A phenylalanine with its ring open to a partner lies near the C-terminus of the target, isoform 2 of human tumor necrosis factor ligand superfamily member 15. Aromatic neighbours and a few charged side chains surround it, and an 86-residue minibinder is modelled against this surface. The structures and binding effects described here are all computed, and none has been measured.

Target sequence: MQLTKGRLHFSHPLSHTKHISPFVTDAPLRADGDKPRAHLTVVRQTPTQHFKNQFPALHWEHELGLAFTKNRMNYTNKFLLIPESGDYFIYSQVTFRGMTSECSEIRQAGRPNKPDSITVVITKVTDSYPEPTQLLMGTKSVCEVGSNWFQPIYLGAMFSLQEGDKLMVNVSDISLVDYTKEDKTFFGAFLL

Starting binder: RLQAFLFVSFDDDDDDDSFNRIILFLFSDDDYEEEFIQFIINRFYDYFRSLSGSDNTKIIIYFMKNGRLYKYEDGDGFKIEEYELQ

In silico complex, binder last:
């Protein structure tokens, strides 16, 4: 049975092996090789920023291992720099880790300053506007997870960006970020 | 808005620095034309193929539209399969 909405050619249930080739055209010479792209991976961090009433930003590896920047997309300090206007896919995953003792202390002591959630925010800064703009945010509870816990937060969506825009990732608690696996904590973007 | 969830697995059986599997779930509440959807899928495939570091990495892209799940799977070529949602 065809479950398609007209122009896409779908002919198979999962159990069948018939192939339908997608429509593929040769893109212009620019389409893939020239377009800005970057993938950044986790790096060990020491909190050095003093932001009042704001989540600290993560720093990233941009050259070694799985990380790269290509086609005029650059990384400086905490910012991924957008080199040209267009529609970009922006994504990040931040993996947090912790121990049950933190949750037990919160429940037993009732401490208001002990975190019971973790948050990741992708933020845009543009030269024409002084305040950072939140593009994406994700929050998870960590006190109901169990003894030893790992919690990834993934964010990803498409945004129209302008040349000169700066992107960063902010987190609620840098000390809880797992720095040991570059495939579990990353930040990237590419022009569509 | 187009959103995507990325799942990656890294096989760390000895010194392989490439991803073993990359699975993308794409979904949008926008009413995109089929040509634009194909363009998006090709851009995602090309990007994550270059990210994978290995031709052996399996790339699977699921696209959710109008309550239906479509599968694009890397193999002997890019193919489209449709699934009924449970």
């Amino acid at each position: 049975m065809q479950l398609t909405k007209g122009r896409l050619h779908f002919s198979h249930p999962l159990s069948h092996t018939k192939h339908i080739s997608p429509f593929v055209t040769d893109a212009p010479l620019r389409a893939d090789g020239d377009k800005p792209r970057a993938h950044l991976t986790v790096v060990r961090q020491t909190p050095t920023q003093h932001f009042k009433n704001q989540f600290p930003a993560l720093h990233w590896e941009h050259e070694l291992g799985l990380a790269f920047t290509k086609n005029r997309m650059n990384y400086t300090n905490k910012f991924l720099l957008i080199p040209e206007s267009g529609d970009y896919f922006i994504y990040s995953q931040v993996t947090f880790r912790g121990m049950t003792s933190e949750c037990s202390e919160i429940r037993q002591a009732g401490r208001p300053n002990k975190p019971d959630s973790i948050t990741v925010v992708i933020t845009k800064v543009t030269d024409s506007y002084p305040e950072p703009t939140q593009l994406l945010m994700g929050t998870k509870s960590v006190c109901e997870v169990g003894s030893n816990w790992f919690q990834p937060i993934y964010l990803g969506a498409m945004f129209s960006l302008q040349e000169g825009d700066k992107l960063m990732v902010n987190v609620s608690d840098i000390s809880l970020v797992d720095y040991t696996k570059e495939d579990k904590t990353f930040f990237g973007a590419f022009l569509l | 808005r187009l959103q995507a969830f990325l799942f990656v697995s890294f096989d760390d059986d000895d010194d392989d620095d490439s991803f073993n599997r990359i699975i993308l779930f794409l979904f949008s509440d926008d009413d995109y034309e089929e040509e634009f959807i194909q363009f998006i899928i090709n851009r995602f495939y090309d990007y994550f193929r270059s990210l994978s570091g290995s031709d052996n990495t399996k790339i699977i892209i699921y696209f959710m539209k109008n309550g239906r799940l479509y599968k694009y799977e890397d193999g002997d070529g890019f193919k489209i399969e449709e699934y009924e949602l449970q």

That phenylalanine is the target's F190. The binder's helix covers it and the nearby F89, Y91 and L192, while the binder's N-terminal loop and first strand run along target residues Y154 to F159. Edits always refer to the binder, and each candidate is built on, and compared with, the best design so far.

Candidate 1 carries A4N and Y47F, and predicted binding is greatly reduced. In the first strand, A4 rests on the target's F89, where asparagine is bulkier and more polar. In the helix, Y47 lies against the target's R37, F68, Y91 and F190 and hydrogen bonds to Y91 and the A38 backbone. Phenylalanine lacks its hydroxyl. No reliable pose emerges, and either edit could be responsible.

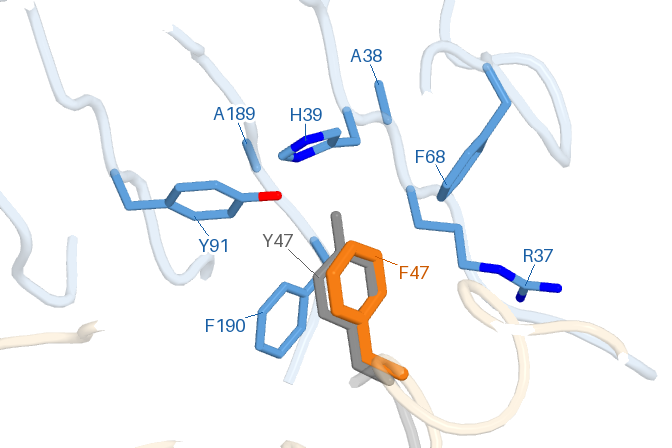
Y47F near target R37, F68, Y91 and F190, with the old side chain gray, the new one orange and target residues blue. Here and below, any dashes link polar atoms that lie close in one sampled model; a bond that most other predictions lack is treated as absent in the text.

With E34D, F44Y and Y83K, candidate 2 has a much weaker modelled interaction. Of these, only F44 holds steady contacts, with the target's F89 and F190. A hydroxyl may be costly to bury among those rings, but the model cannot place this binder to check.

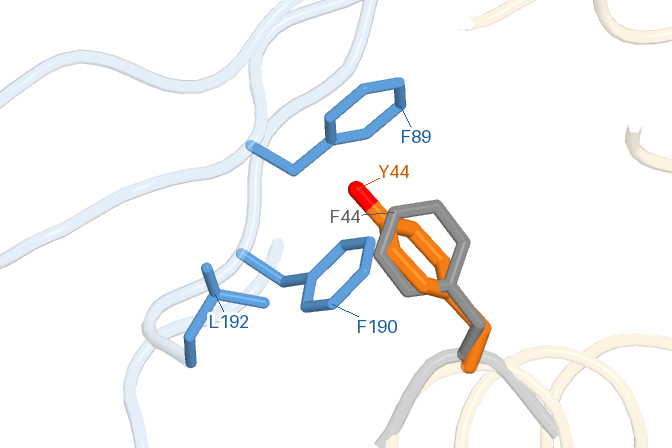
F44Y, laid onto the earlier pose, beside target F89, F190 and L192.

Candidate 3 makes R68Y and Y70G in the fourth strand, and predicted binding is reduced. Neither original residue holds a steady contact. In a shifted pose, Y68 meets the target's F10 and I80 meets its L8, while the binder's R1 leaves target A157. The new contacts evidently do not compensate, and glycine may also loosen the strand.

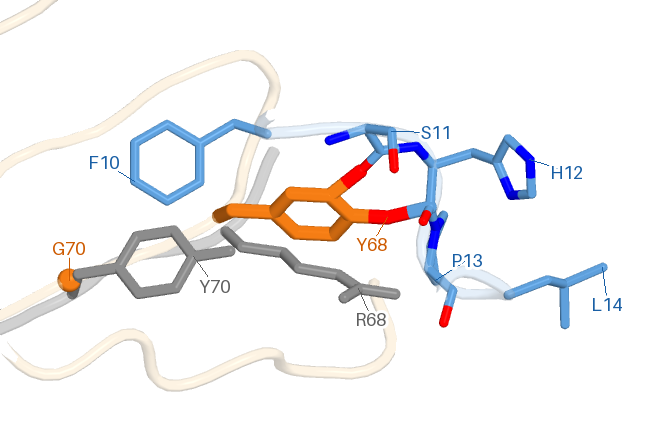
R68Y and Y70G near target F10 to L14, with the old binder laid onto the new pose.

F48Y, Y70T and E82Q make candidate 4, whose modelled interaction is far weaker. F48 only grazes the target's F190, and the other two have no lasting contact. The pose becomes uncertain, perhaps because of a hydroxyl beside the aromatic patch or a disturbed binder fold.

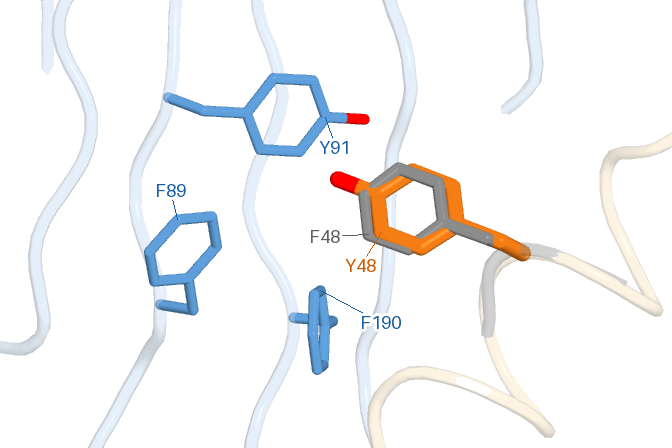
F48Y, laid onto the earlier pose, near target F89, Y91 and F190.

Candidate 5 pairs R1K with Y72L, and the modelled interaction gets weaker. R1 lies across the target's A157 and F159 and hydrogen bonds to the M158 backbone, whereas lysine merely brushes M158 and F159. The pose moves, bringing binder F44 onto target L192. Since the charge is preserved, arginine's broad, flat tip may be what matters, although Y72L, away from the interface, could contribute.

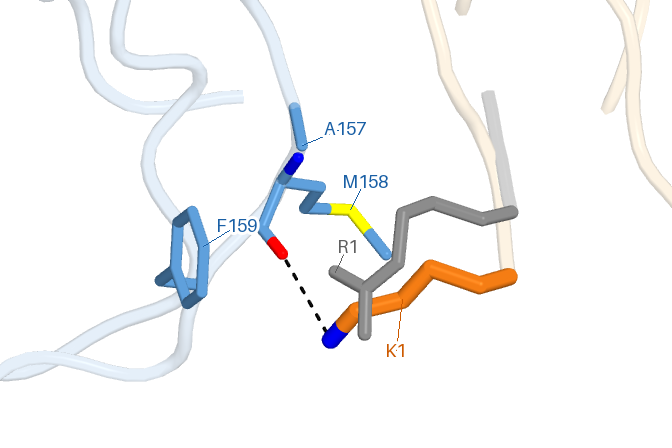
R1K beside target A157, M158 and F159.

For candidate 6, with F5M, D46H and S50W, predicted binding drops sharply. F5 rests on the target's Y154, D46 sits near the like-charged D32, and S50 hydrogen bonds to R37. Removing a repulsion ought to help, but tryptophan may crowd the space where serine fits. Without a dependable pose, this remains a guess.

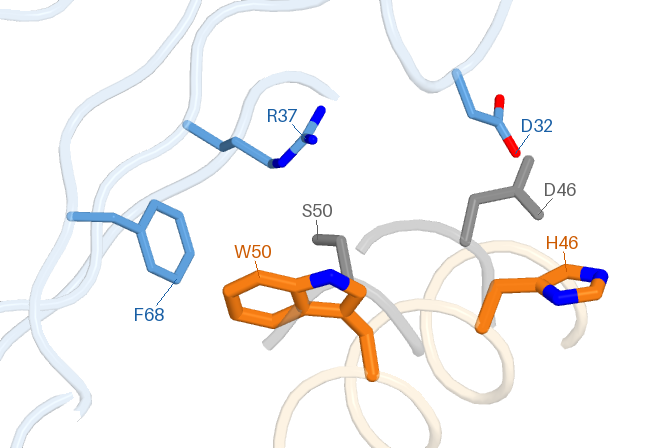
D46H and S50W near target D32, R37 and F68.

Candidate 7 combines D12P with Y47F, and predicted binding is again greatly reduced, with no settled pose. D12 is a loop residue without steady target contact, which casts suspicion on the missing Y47 hydroxyl. Proline could still distort the loop.

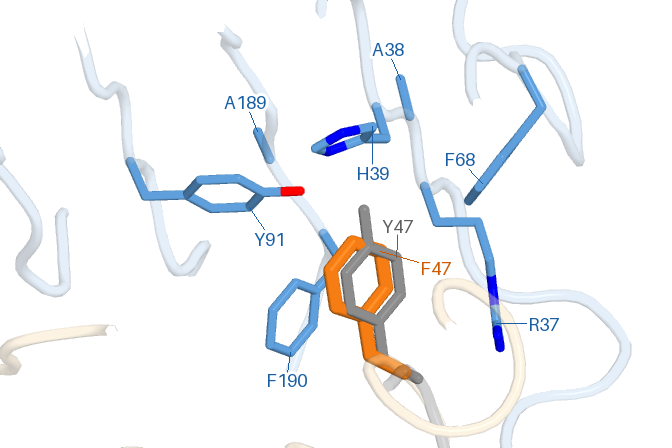
Y47F among target R37, A38, F68, Y91 and F190.

Q3Y and F44W leave candidate 8 with a much weaker modelled interaction. Q3 skims the target's G156 and A157, and F44 fits against F89 and F190. Both replacements add bulk where room may be scarce, and no trustworthy pose results.

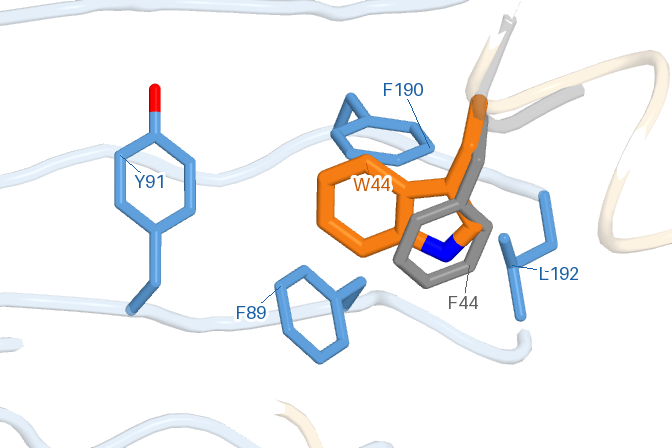
F44W, laid onto the earlier pose, near target F89, Y91, F190 and L192.

Candidate 9 has D12S and Q38N, and predicted binding is reduced. The helix residue Q38 reaches the target's P22, and the shorter asparagine may fall short. The placement is uncertain, so a role for the loop edit cannot be excluded.

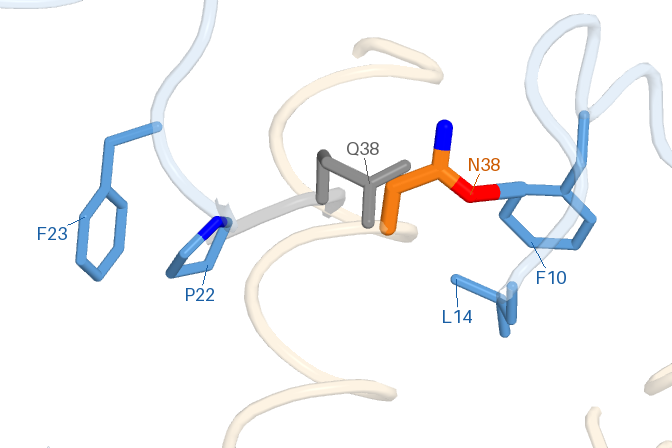
Q38N near target F10, L14, P22 and F23.

In candidate 10, E34G and Y72F make the modelled interaction far weaker and the pose unreliable. Neither position steadily touches the target, so contacts offer no explanation. Glycine may destabilize the helix.

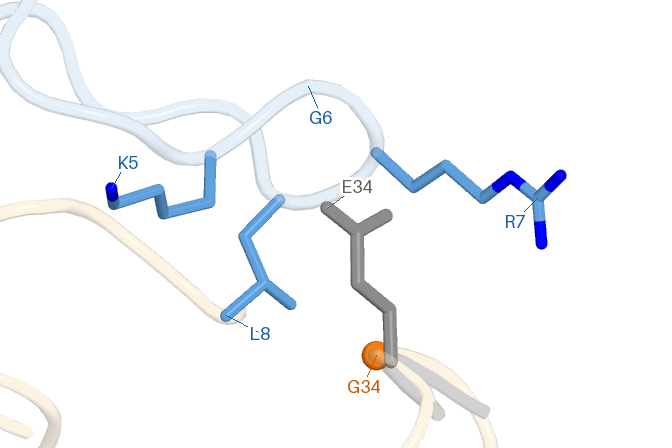
E34G, laid onto the earlier pose, near target K5 to L8.

Candidate 11 brings I40M, R43L and I80V, and predicted binding falls steeply. I40 leans on the target's L192, and I80 just brushes I20. R43 forms a salt bridge with target D32, lies along K35 and L192, and hydrogen bonds to the L191 backbone. Leucine can supply neither polar interaction, a plausible reason why no firm pose appears.

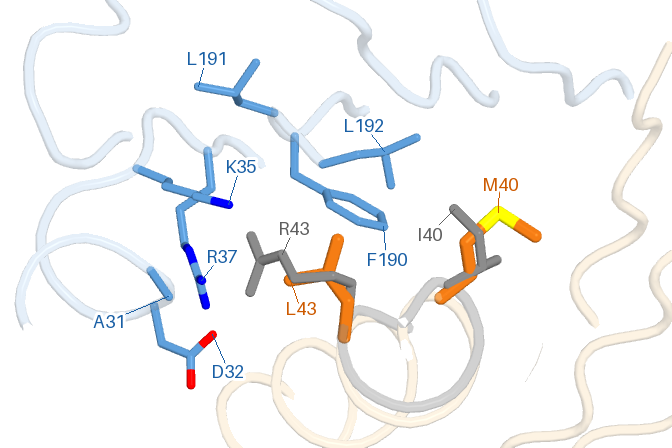
R43L and I40M, laid onto the earlier pose, near target D32, K35, L191 and L192.

R43M, F44L and E84S give candidate 12 greatly reduced predicted binding and no clear pose. Methionine keeps much of arginine's length but lacks its charge and hydrogen bond donors. Leucine offers less surface to the target's F89 and F190, while E84 only skims target L3. The helix edits are the likelier causes.

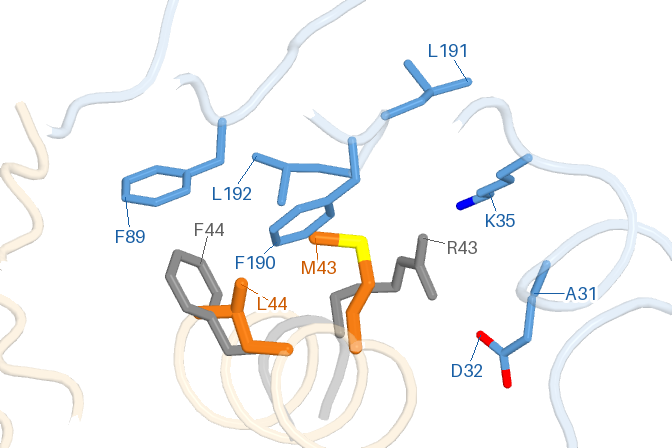
R43M and F44L, laid onto the earlier pose, near target D32, F89, F190 and L192.

Candidate 13 carries F10K and F39M, and the modelled interaction gets much weaker. The binder's F10 lightly touches target D183, so lysine might seem a natural partner, yet no convincing pose forms. Losing that ring may unsettle the first strand, or methionine may cover the target's L192 less well than F39 does.

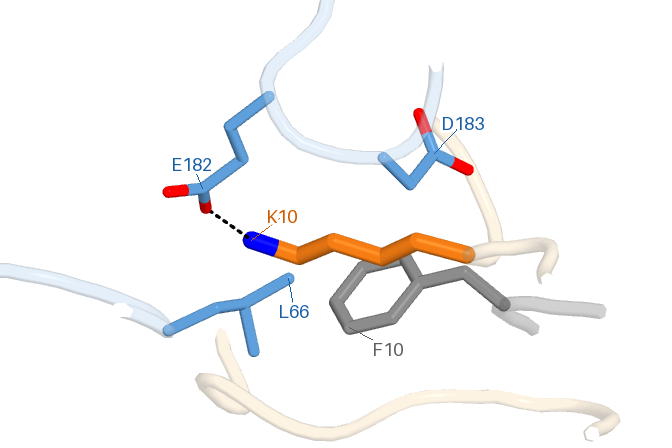
F10K near target L66, E182 and D183.

With R1Q and F44Y, candidate 14 shows greatly reduced predicted binding and cannot be reliably placed. It gives up the arginine lying on the target's F159 and again puts a hydroxyl beside F89 and F190. Both positions have featured in earlier losses, though neither has been edited alone.

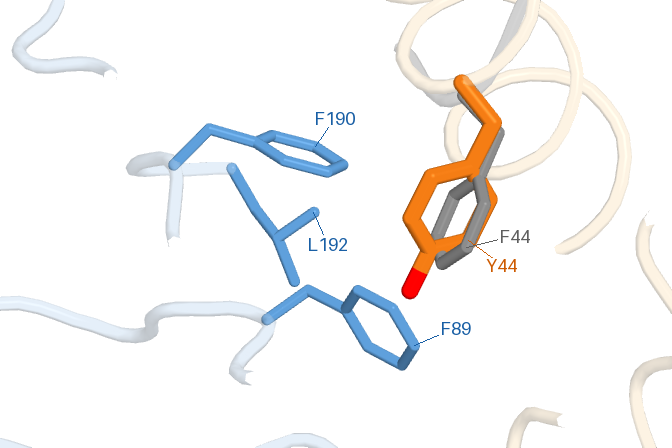
F44Y, laid onto the earlier pose, against target F89, F190 and L192.

Candidate 15 makes F5W, K79G and E82D, and its modelled interaction is weaker. It enlarges the ring beside the target's Y154 and removes the lysine resting on H19, while E82 has no steady contact to lose. The pose is unresolved, so crowding and a loosened fifth strand are both possible.

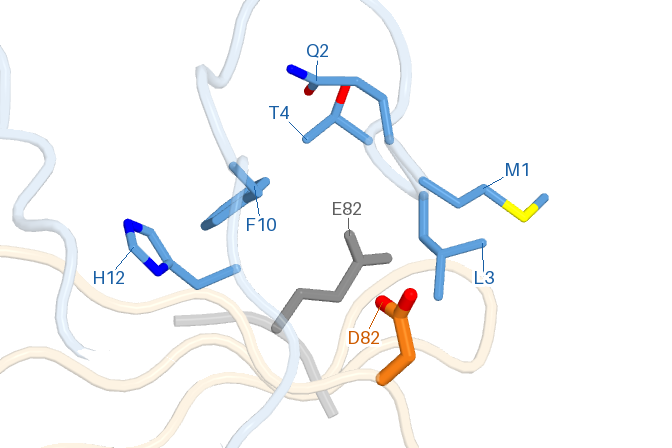
E82D, laid onto the earlier pose, near target M1 to T4, F10 and H12.

Candidate 16 carries F5E, D11K and F36Y, and predicted binding is greatly improved. Where F5 rests on the target's Y154, glutamate only grazes Y154 and M1. K11, like the aspartate before it, makes no steady contact, and the helix residue Y36 now brushes target D87 and M158. The pose shifts, and binder F44 gains target L192. These light contacts hardly explain so large a gain. The binder may simply seat better, and no single edit can take the credit. All three are carried forward in the new best design so far.

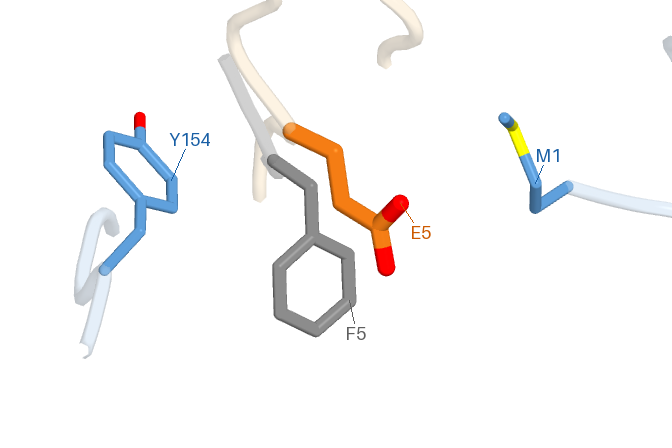
F5E beside target M1 and Y154.

Adding S50E and L51V in candidate 17 makes the modelled interaction stronger. Serine's hydrogen bond to the target's R37 gives way to a salt bridge, and the longer glutamate also lies against R37 and F68. Valine keeps leucine's contacts with target H39 and F68. As the pose adjusts, binder R43 gains F190 and moves clear of the like-charged R37, F48 gains Y91, and F44 leaves L192. The charge pairing is an appealing explanation, though the smaller valine may also help the helix settle. Both edits are kept.

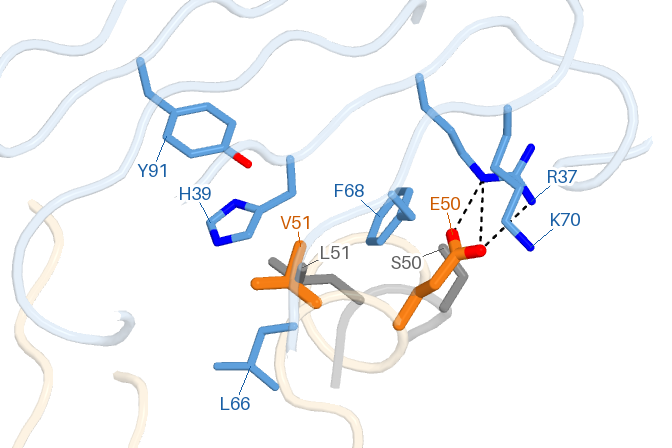
S50E and L51V near target R37, H39, F68 and Y91.

Candidate 18 applies N42D and Y47F to that design, and predicted binding is reduced. Position 42 loses its faint touch on the target's P22. F47 still sits among target R37, A38, F68, Y91 and F190, but the hydrogen bonds to A38 and Y91 are gone, and in the shifted pose binder F48 slips off F190. This suggests that the ring alone does only part of tyrosine's job, although N42D may share the blame.

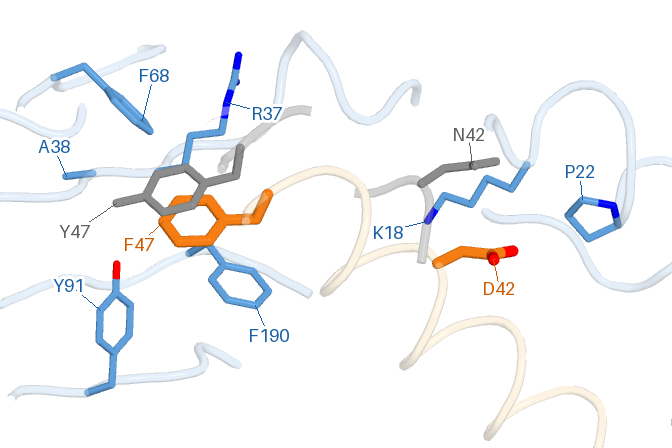
Y47F and N42D near target P22, R37, A38, F68, Y91 and F190.

The best design overall is candidate 17, which carries F5E, D11K, F36Y, S50E and L51V. Its predicted binding is greatly improved over the start, and its interface is modelled with confidence.

Final binder: RLQAELFVSFKDDDDDDSFNRIILFLFSDDDYEEEYIQFIINRFYDYFREVSGSDNTKIIIYFMKNGRLYKYEDGDGFKIEEYELQ

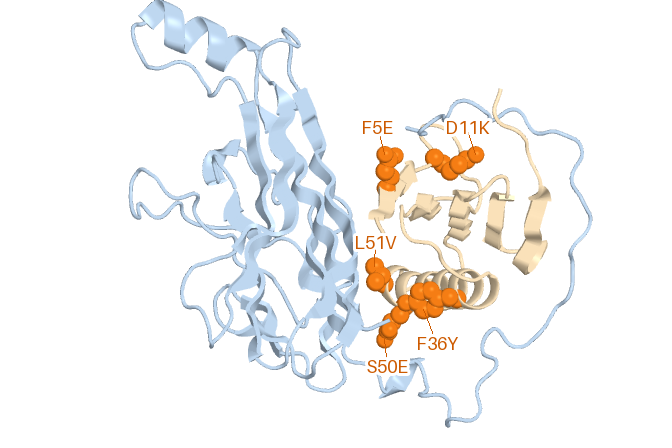
The final complex, with the target pale blue, the binder pale orange and side chains that differ from the start as orange spheres.

On this target, the predictions favor a helix that covers the aromatic patch and meets the polar groups around it. Binder F44 and F48 supply nonpolar rings against target F89, Y91 and F190, F39 covers L192, and V51 sits against H39 and F68. Y47 provides both a ring and a hydroxyl for the target's Y91 and A38 backbone. Position 43 suits arginine, which lies near target D32 and bonds to the L191 backbone, while position 50 suits glutamate facing R37.

Beside the helix, the predictions favor R1 over the target's F159, backbone hydrogen bonds from L2 to M158 and from A4 to G156, a small side chain at 4 against F89, and hydrophobic L6 against Y154 and F186. Binder F10 rests on target D183 and K184, and position 5 needs no ring. The choices to avoid are removing the hydroxyl at 47, replacing either arginine or F44, adding a hydroxyl at 48 or great bulk at 50, and putting glycine into the helix or strands. Every candidate combines edits, so these are predicted tendencies, with no position tested in isolation.